How does an antibody grip a patch of strands and loops where long, positively charged side chains lie among polar and greasy ones? Burying a charged or polar group strips away its water, a cost that new interactions have to repay. Here that problem is posed by a DUF1934 domain-containing protein from Limosilactobacillus gastricus. The structures are computed models, so every effect on binding is a prediction and not a measurement.

Target sequence: MVLQQAVTVEVSSLIRQGNQQEEFAFQEPGQLVQMGNQKRYLRYVERQNELETPIQFRFDQDQVILSRHGQLRSTMVFDQHQATISKYPTVYGVIDLTVRTQDLKVTIDWLRGQGEVWIKYQLLNQGQLLGNYQIKLQFKA

Starting antibody Fv: VH: EVQLVQSGAEVKKPGESLKISCKGSGYTFTNAYIGWVRQMPGKGLEWMGIIKMSDSDTRYSPSFQGQVTISADKSISTAYLQWSSLKASDTAMYYCARSKTDDFEFDFWGQGTLVTVSS VL: DIQMTQSPSSLSASVGDRVTITCRASQSIVIALNWYQQKPGKAPKLLIYAADILESGVPSRFSGSGSGTDFTLTISSLQPEDFATYYCQQVYDYPLTFGQGTKVEVK

Co-folded model of the target and the binder:
């Protein structure tokens, strides 16, 4: 059983808010981690200008949990069976965002250290749609 | 603001019972874990056990299994550590600590409860 | 049970020194390791989790490294407020055992 592997992570993000659409793509070194108690993770550091934000995806049976460990820590839970709440910190306080996961595909070959994760979701604030989002991760050892 | 507030210091005699508390505030306790840690005078940290607040699933260190009871009242966001019959060797500082998940990142700690057991 | 062994048990250092504390697990814990700082009369404070991730508000002179069985906490340039006792804790499997501690004292 492979417990920890270095991988190259390719990240693509699509953000649609109102009439605006933004796309981001980048590549980072990362780690694919599997612990014997069924905990499975993809870890990398998102680097933008002088800021480094550790990123962790945890893969549970029916959920994917995205954690960002920057200046302000945030967590999103992606679950196709139910909407979830993210306590999103801003400089002006914590707001509740509803996360509605529209599609969630996780295909990981833990032996070969390669895989693909695709997440399509919406964020809402107090019932108001803020936008539509997609994250695609591709990684290989 | 996340806080864990523990009950006050206790002076007890051997054979007496005791229940100390750890009350959380400033976050949702739904899936949080509260761990209990003993520190004997001049000694290191010892993990005693942990409880998941949502369902009271409880796990003990083998060294403390049967020696203490860990419980919770989620309606008031409070975890408890309890002895039915104290011993002099139970003299220690007791801490509670919180993790939001079963990744067990104990990021907030109570101030500690000093328990002194002497005749 | 997974035993955690810290080295050294104590050390003497001066302000400005590079301090290295090690923690060894009796079996692989992958990256499931936390580091704490404790000052006399105070509760422990989380410094590092997942072996190498700094907790919010922890100065960048602290760093963690390692995976598997061997882990290191490093203080790149010791400050007066860093004289304390440091503990590792494995969080891989129950019981969530601590190392015995490393006391960092003024030289």
């Amino acid at each position: 059983m492979v417990l920890q592997q270095a991988v190259t992570v390719e990240v693509s993000s699509l953000i649609r808010q109102g009439n605006q659409q933004e796309e981001f793509a980048f590549q980072e070194p990362g780690q694919l981690v599997q612990m014997g108690n069924q905990k499975r993770y993809l870890r990398y550091v998102e680097r933008q200008n002088e800021l480094e934000t550790p990123i962790q995806f945890r893969f549970d049976q029916d959920q994917v949990i995205l954690s960002r460990h920057g200046q302000l820590r945030s967590t999103m839970v992606f679950d196709q069976h139910q909407a979830t709440i993210s306590k999103y910190p801003t400089v002006y306080g914590v707001i509740d965002l509803t996360v509605r996961t529209q599609d969630l595909k996780v295909t990981i070959d833990w032996l070969r250290g390669q895989g693909e994760v695709w997440i399509k979701y919406q964020l809402l604030n107090q019932g108001q749609l803020l936008g539509n989002y997609q994250i695609k991760l591709q990684f290989k050892a | 603001e996340v806080q864990l507030v523990q009950s006050g210091a206790e002076v007890k005699k051997p054979g007496e019972s005791l229940k100390i508390s750890c009350k959380g505030s400033g976050y949702t306790f739904t899936n949080a874990y509260i761990g209990w840690v003993r520190q004997m005078p001049g000694k290191g940290l010892e993990w005693m056990g942990i409880i998941k607040m949502s369902d009271s699933d409880t796990r003990y260190s083998p060294s403390f299994q049967g020696q203490v009871t860990i419980s919770a009242d989620k309606s008031i966001s409070t975890a408890y550590l309890q002895w039915s019959s104290l011993k002099a060797s139970d003299t220690a500082m007791y801490y509670c600590a919180r993790s939001k998940t079963d990744d067990f990142e104990f990021d907030f700690w109570g101030q500690g409860t000093l328990v002194t057991v002497s005749s | 049970d997974i035993q955690m062994t810290q080295s050294p048990s104590s050390l003497s250092a001066s302000v400005g020194d590079r301090v290295t504390i090690t923690c060894r697990a009796s079996q692989s814990i992958v990256i499931a390791l936390n580091w704490y700082q404790q000052k006399p009369g105070k509760a422990p404070k989380l410094l590092i989790y997942a072996a190498d991730i700094l907790e919010s508000g922890v100065p960048s002179r602290f760093s963690g490294s390692g995976s598997g069985t061997d882990f290191t906490l490093t203080i790149s340039s010791l400050q007066p407020e860093d004289f304390a006792t440091y503990y590792c804790q494995q969080v891989y499997d129950y019981p969530l055992t601590f190392g015995q501690g490393t006391k960092v004292e003024v030289k």

Antibody residues are marked HC (heavy chain) or LC (light chain) and numbered sequentially along each chain. Unmarked residues belong to the target.

At the outset, HC Asp102 and HC Asp103 in CDR-H3 form salt bridges with Arg58. LC Val30 and LC Ile31 in CDR-L1 rest against Met35, while LC Asp52 in CDR-L2 pairs with Arg43.

What does proline in place of LC Ala32, in CDR-L1, do? The variant is predicted to bind far worse. The alanine lies against Met35, whereas the proline version finds no reliable docking position. Proline restricts the backbone and lacks an amide hydrogen, so it may distort the loop.

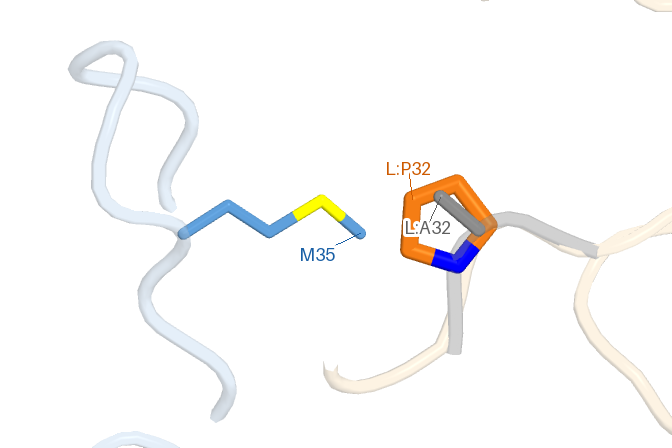
Proline in place of LC Ala32, overlaid on the earlier pose near Met35, with the old side chain gray, the new one orange and target residues blue. Throughout, dashed lines are the polar contacts of just the one model drawn; the discussion ignores those that don't recur across predictions.

How does glutamine in place of HC Glu105, in CDR-H3, fare? It ranks about the same and is not kept. The salt bridge to Arg73 dwindles to a grazing contact, but LC Glu55 now pairs with that arginine, which may offset the loss.

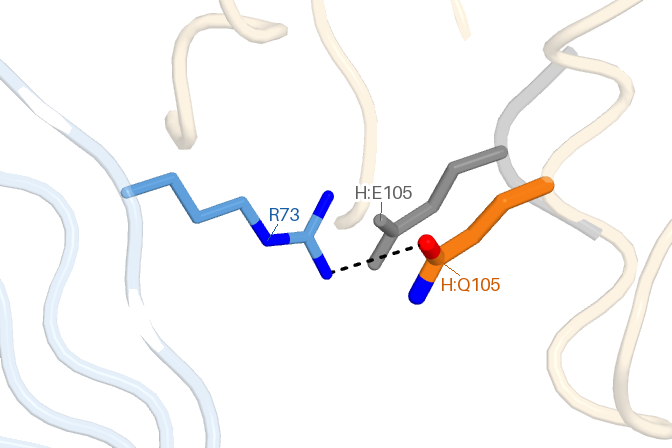
Glutamine in place of HC Glu105, with Arg73.

What about threonine in place of LC Val91, in CDR-L3? This is predicted to bind better and becomes the running best. Valine has no lasting contact, and threonine only brushes Lys39, while LC Glu55 gains a salt bridge to Arg73. A hydroxyl on a similarly sized side chain may suit these polar surroundings, though the direct contact explains little.

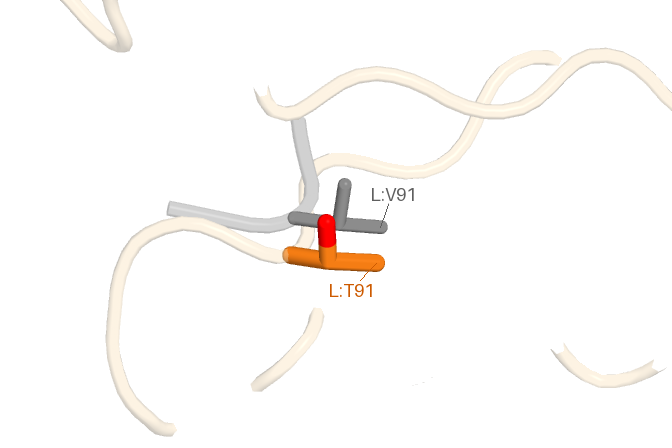
Threonine in place of LC Val91, with no target residue close enough to draw.

What follows from glutamate in place of HC Lys100, in CDR-H3? The predicted effect is positive, and the change stays. Neither residue holds a steady contact in this trial. Elsewhere, LC Ser67 gains a hydrogen bond to Gln4, and LC Tyr49 loses one to Arg73. Reversing the charge plausibly eases the approach to a site rich in arginine and lysine.

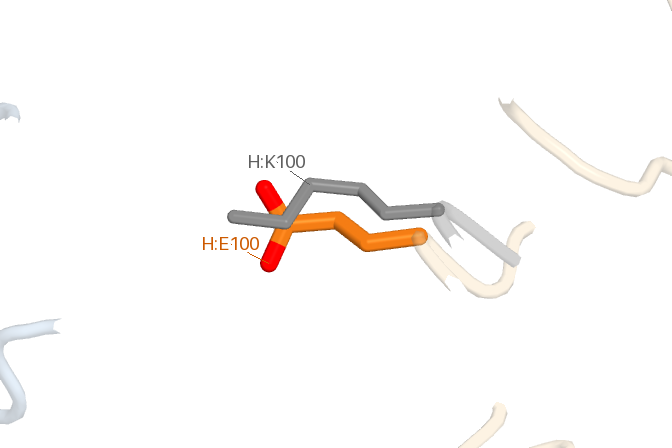
Glutamate in place of HC Lys100, with no target residue close enough to draw.

What happens with aspartate in place of HC Ala32, tyrosine in place of HC Glu105 and glutamate in place of LC Tyr92? The combination ranks higher, and all three are carried forward. HC Tyr105 trades the Arg73 salt bridge for a hydrogen bond to Gln56. In CDR-L3, LC Glu92 gives up the tyrosine's packing on Met35 and hydrogen-bonds to the Gly36–Asn37 loop, whose backbone offers partners for a carboxylate. HC Asp32, in CDR-H1, makes no steady contact here, although nearby HC Tyr27 settles against Lys87. This trial cannot apportion the credit.

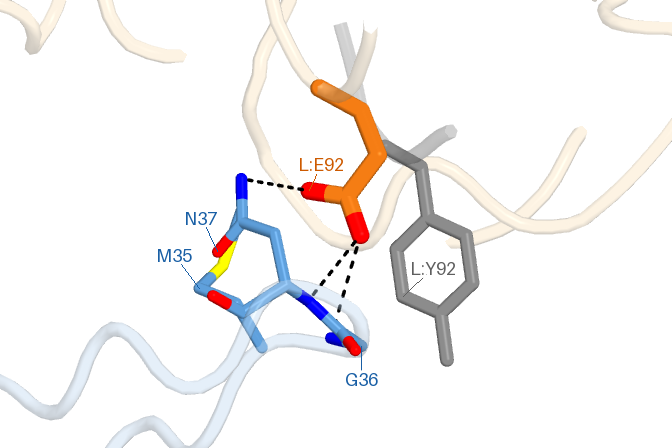
Glutamate in place of LC Tyr92, with Met35, Gly36 and Asn37.

How about leucine in place of HC Phe106, glutamate in place of HC Asp107 and tyrosine in place of LC Glu92? This is a far poorer predicted binder. LC Tyr92 leans on Met35 and Gly36 but loses the loop hydrogen bonds. In CDR-H3, HC Glu107 preserves the aspartate's salt bridge to Arg73, and neither residue at HC 106 steadily touches the target. The phenylalanine may support the loop from within, but no change is isolated.

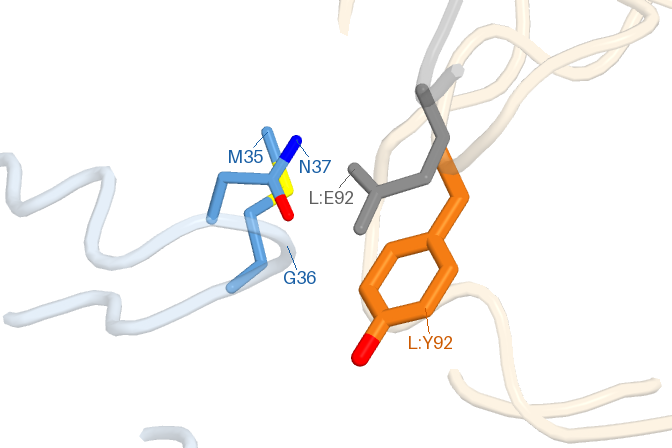
Tyrosine in place of LC Glu92, with Met35, Gly36 and Asn37.

What comes of aspartate in place of HC Ile34 and methionine in place of LC Tyr49? The pair is predicted to be advantageous and becomes the running best. HC 34, in CDR-H1, has no steady target contact either way. At framework position LC 49, methionine keeps the packing against His69 and Arg73 without tyrosine's hydrogen bonds. Meanwhile LC Ser56 gains hydrogen bonds to the backbone of Gly70 and Arg73. A slimmer, flexible side chain may let that target loop settle closer.

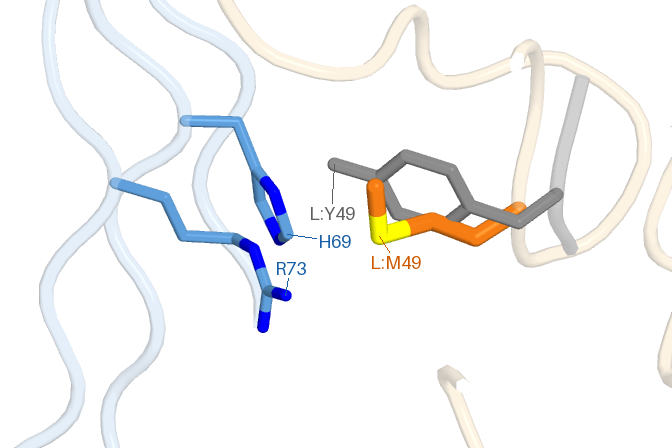
Methionine in place of LC Tyr49, with His69 and Arg73.

Does lysine in place of HC Asp57, in CDR-H2, matter? It is predicted to be tolerated, with no clear gain, and is not adopted. Neither side chain engages the target, so charge seems to count for little at this position.

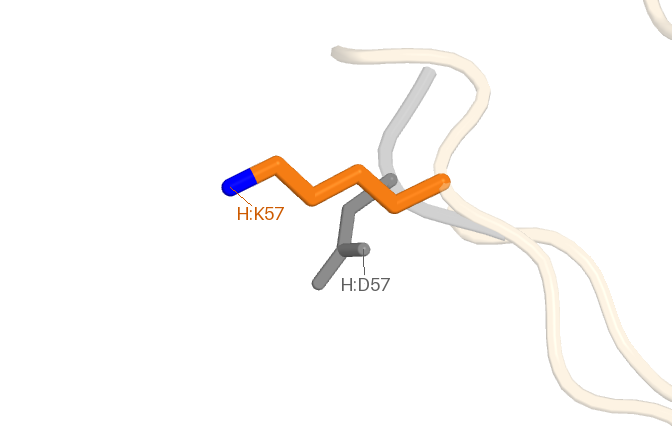
Lysine in place of HC Asp57, with no target residue close enough to draw.

What if lysine in place of HC Asp57 comes with leucine in place of HC Phe106 and glutamate in place of HC Asp107? The variant ranks far lower. No dependable pose emerges, so the fate of the HC 107 salt bridge to Arg73 cannot be read. Since the lysine alone is neutral, suspicion falls on the CDR-H3 pair, now shared by two large predicted losses.

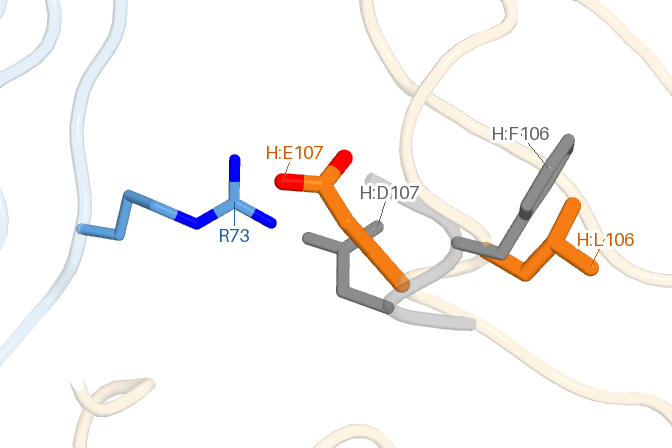
Leucine and glutamate in place of HC Phe106 and HC Asp107, overlaid on the earlier pose near Arg73.

How does the design respond to tyrosine in place of LC Thr91? The predicted effect is strongly negative. Threonine grazes Asn37 in the running best, and tyrosine merely grazes Met35, but the whole pose moves. HC Tyr27 leaves Val94, HC Asp32 loses a salt bridge it has by now formed with Lys87, and HC Tyr105 loses its bond to Gln56. The ring is probably too bulky for a space that accepts valine or threonine.

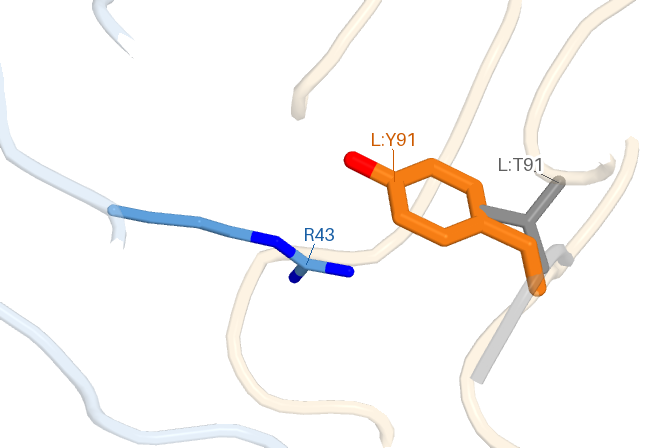
Tyrosine in place of LC Thr91, with the old binder overlaid on the new pose and Arg43 drawn.

What do phenylalanine in place of LC Ile31, proline in place of LC Ile53 and leucine in place of LC Glu55 do together? They are predicted to be severely damaging. LC Phe31 keeps the contacts with Val33, Met35 and Arg43 and adds Tyr41. In CDR-L2, however, LC Pro53 loses the packing on Pro54 and His69, and LC Leu55 cannot form a salt bridge with Arg73. LC Ser56 also lets go of Gly70 and Gln71. Disruption of CDR-L2 is a likely cause, though the phenylalanine cannot be cleared.

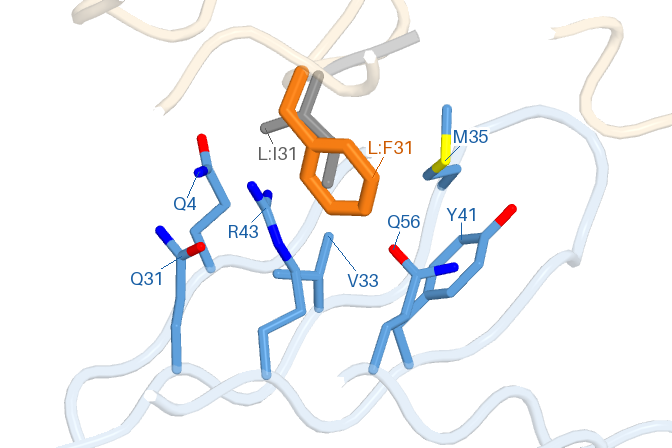
Phenylalanine in place of LC Ile31, with Gln4, Gln31, Val33, Met35, Tyr41, Arg43 and Gln56.

Where do lysine in place of HC Asp57, aspartate in place of HC Glu100 and tyrosine in place of LC Met49 lead? The design is predicted to bind worse. HC Lys57 again makes no steady contact. HC Glu100 rests on Lys87 in the running best, whereas the shorter aspartate bonds with Arg73 and Thr75. LC Tyr49 hydrogen-bonds to His69 but no longer packs against Arg73, and both LC Glu55 and LC Ser56 lose their bonds to that arginine. The new bonds seem not to repay those displaced.

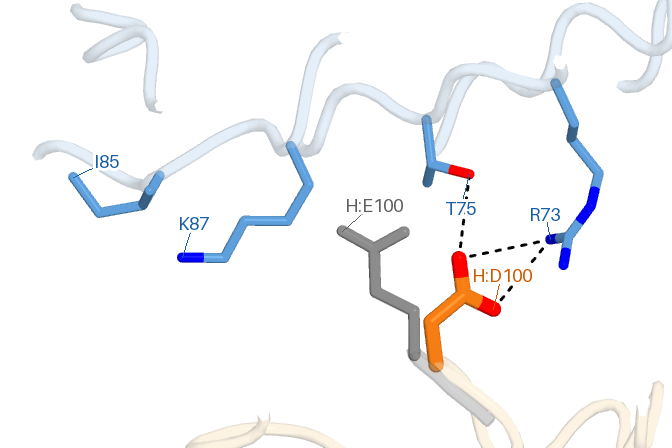
Aspartate in place of HC Glu100, with Arg73, Thr75, Ile85 and Lys87.

What does tyrosine in place of LC Glu92 do alone? The ranking is essentially unchanged, and glutamate stays. Tyrosine loses most of the hydrogen bonding but still lies against Gly36 and Asn37, with its own backbone bonded to Asn37. The glutamate therefore looks dispensable, which again points to HC 106 and HC 107 for the earlier loss involving this change.

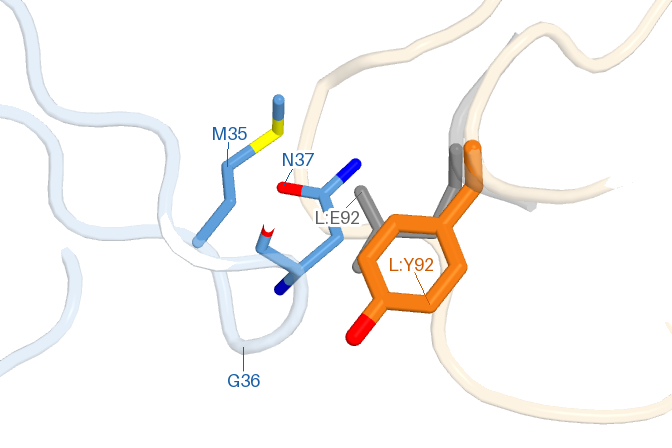
Tyrosine in place of LC Glu92, with Met35, Gly36 and Asn37.

And tyrosine in place of LC Met49, alone? It is a poorer predicted binder. Tyrosine adds hydrogen bonds to His69 and Arg73 while retaining the packing, yet LC Ser56 loses its bond to the Arg73 backbone. This supports a real contribution from methionine, and shows that a residue's extra bonds can come at a neighbor's expense.

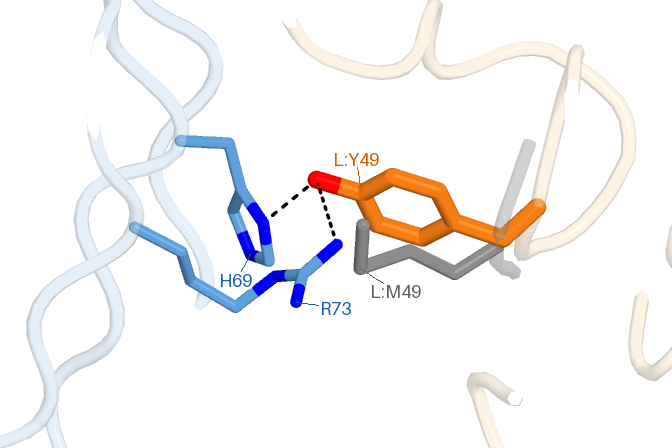
Tyrosine in place of LC Met49, with His69 and Arg73.

What is the effect of glutamine in place of LC Asp52? It ranks far lower. Glutamine still touches Arg43, but the salt bridge is gone, as is the one between HC Asp32 and Lys87. Arg43 appears to need a charged partner, although glutamine's extra length may also matter.

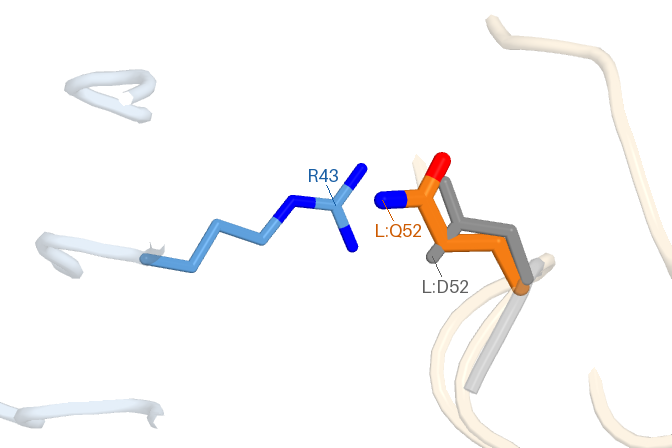
Glutamine in place of LC Asp52, with Arg43.

How does glutamate in place of LC Ser56, in CDR-L2, turn out? It is predicted to bind worse. Serine hydrogen-bonds to the backbone of Gly70, Gln71 and Arg73, while glutamate only rests against Leu72, and LC Met49 loses touch with Arg73. A small hydroxyl that can both donate and accept bonds seems to fit this loop better than a long acid.

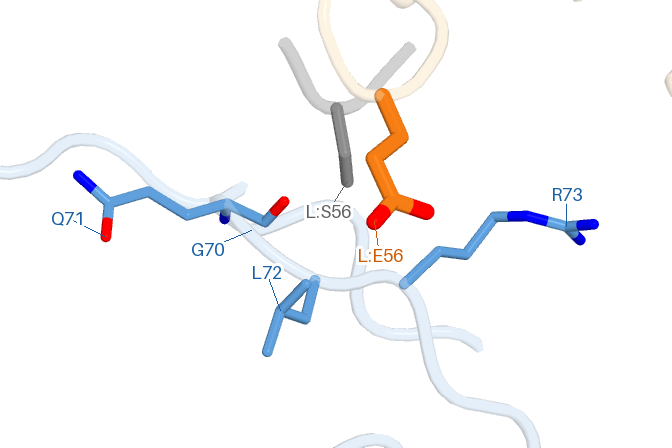
Glutamate in place of LC Ser56, with Gly70, Gln71, Leu72 and Arg73.

The best design overall comes from the trial that introduces HC Asp34 and LC Met49, and it also carries HC Asp32, HC Glu100, HC Tyr105, LC Thr91 and LC Glu92. It is predicted to bind far better than the start, with a confidently modeled interface.

Final design: VH: EVQLVQSGAEVKKPGESLKISCKGSGYTFTNDYDGWVRQMPGKGLEWMGIIKMSDSDTRYSPSFQGQVTISADKSISTAYLQWSSLKASDTAMYYCARSETDDFYFDFWGQGTLVTVSS VL: DIQMTQSPSSLSASVGDRVTITCRASQSIVIALNWYQQKPGKAPKLLIMAADILESGVPSRFSGSGSGTDFTLTISSLQPEDFATYYCQQTEDYPLTFGQGTKVEVK

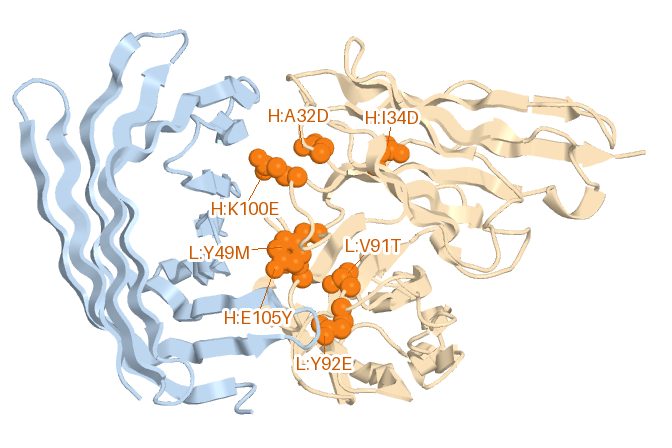
The final complex, with the target pale blue, the binder pale orange and side chains that differ from the start as orange spheres.

So what does this target want? The predictions favor acids placed to meet its positive charges, with the clearest evidence for LC Asp52 at Arg43. In the final model, HC Asp102 and HC Asp103 engage Arg58, with the former also reaching Lys39. HC Asp107 and LC Glu55 pair with Arg73, and HC Asp32 with Lys87. Glutamate is preferred to lysine at HC 100.

Among these charges, the favored design sets aliphatic side chains: LC Val30 and LC Ile31 at Met35, LC Ile53 at Pro54 and His69, and flexible LC Met49 at His69 and Arg73. Small hydroxyl residues suit LC 56 and LC 91, while HC 57 and LC 92 allow some freedom.

The predictions argue against proline at LC 32, tyrosine at LC 49 or LC 91, loss of the acid at LC 52, and a long acid at LC 56. They also favor leaving the HC Phe106–Asp107 pair and the CDR-L2 contacts intact.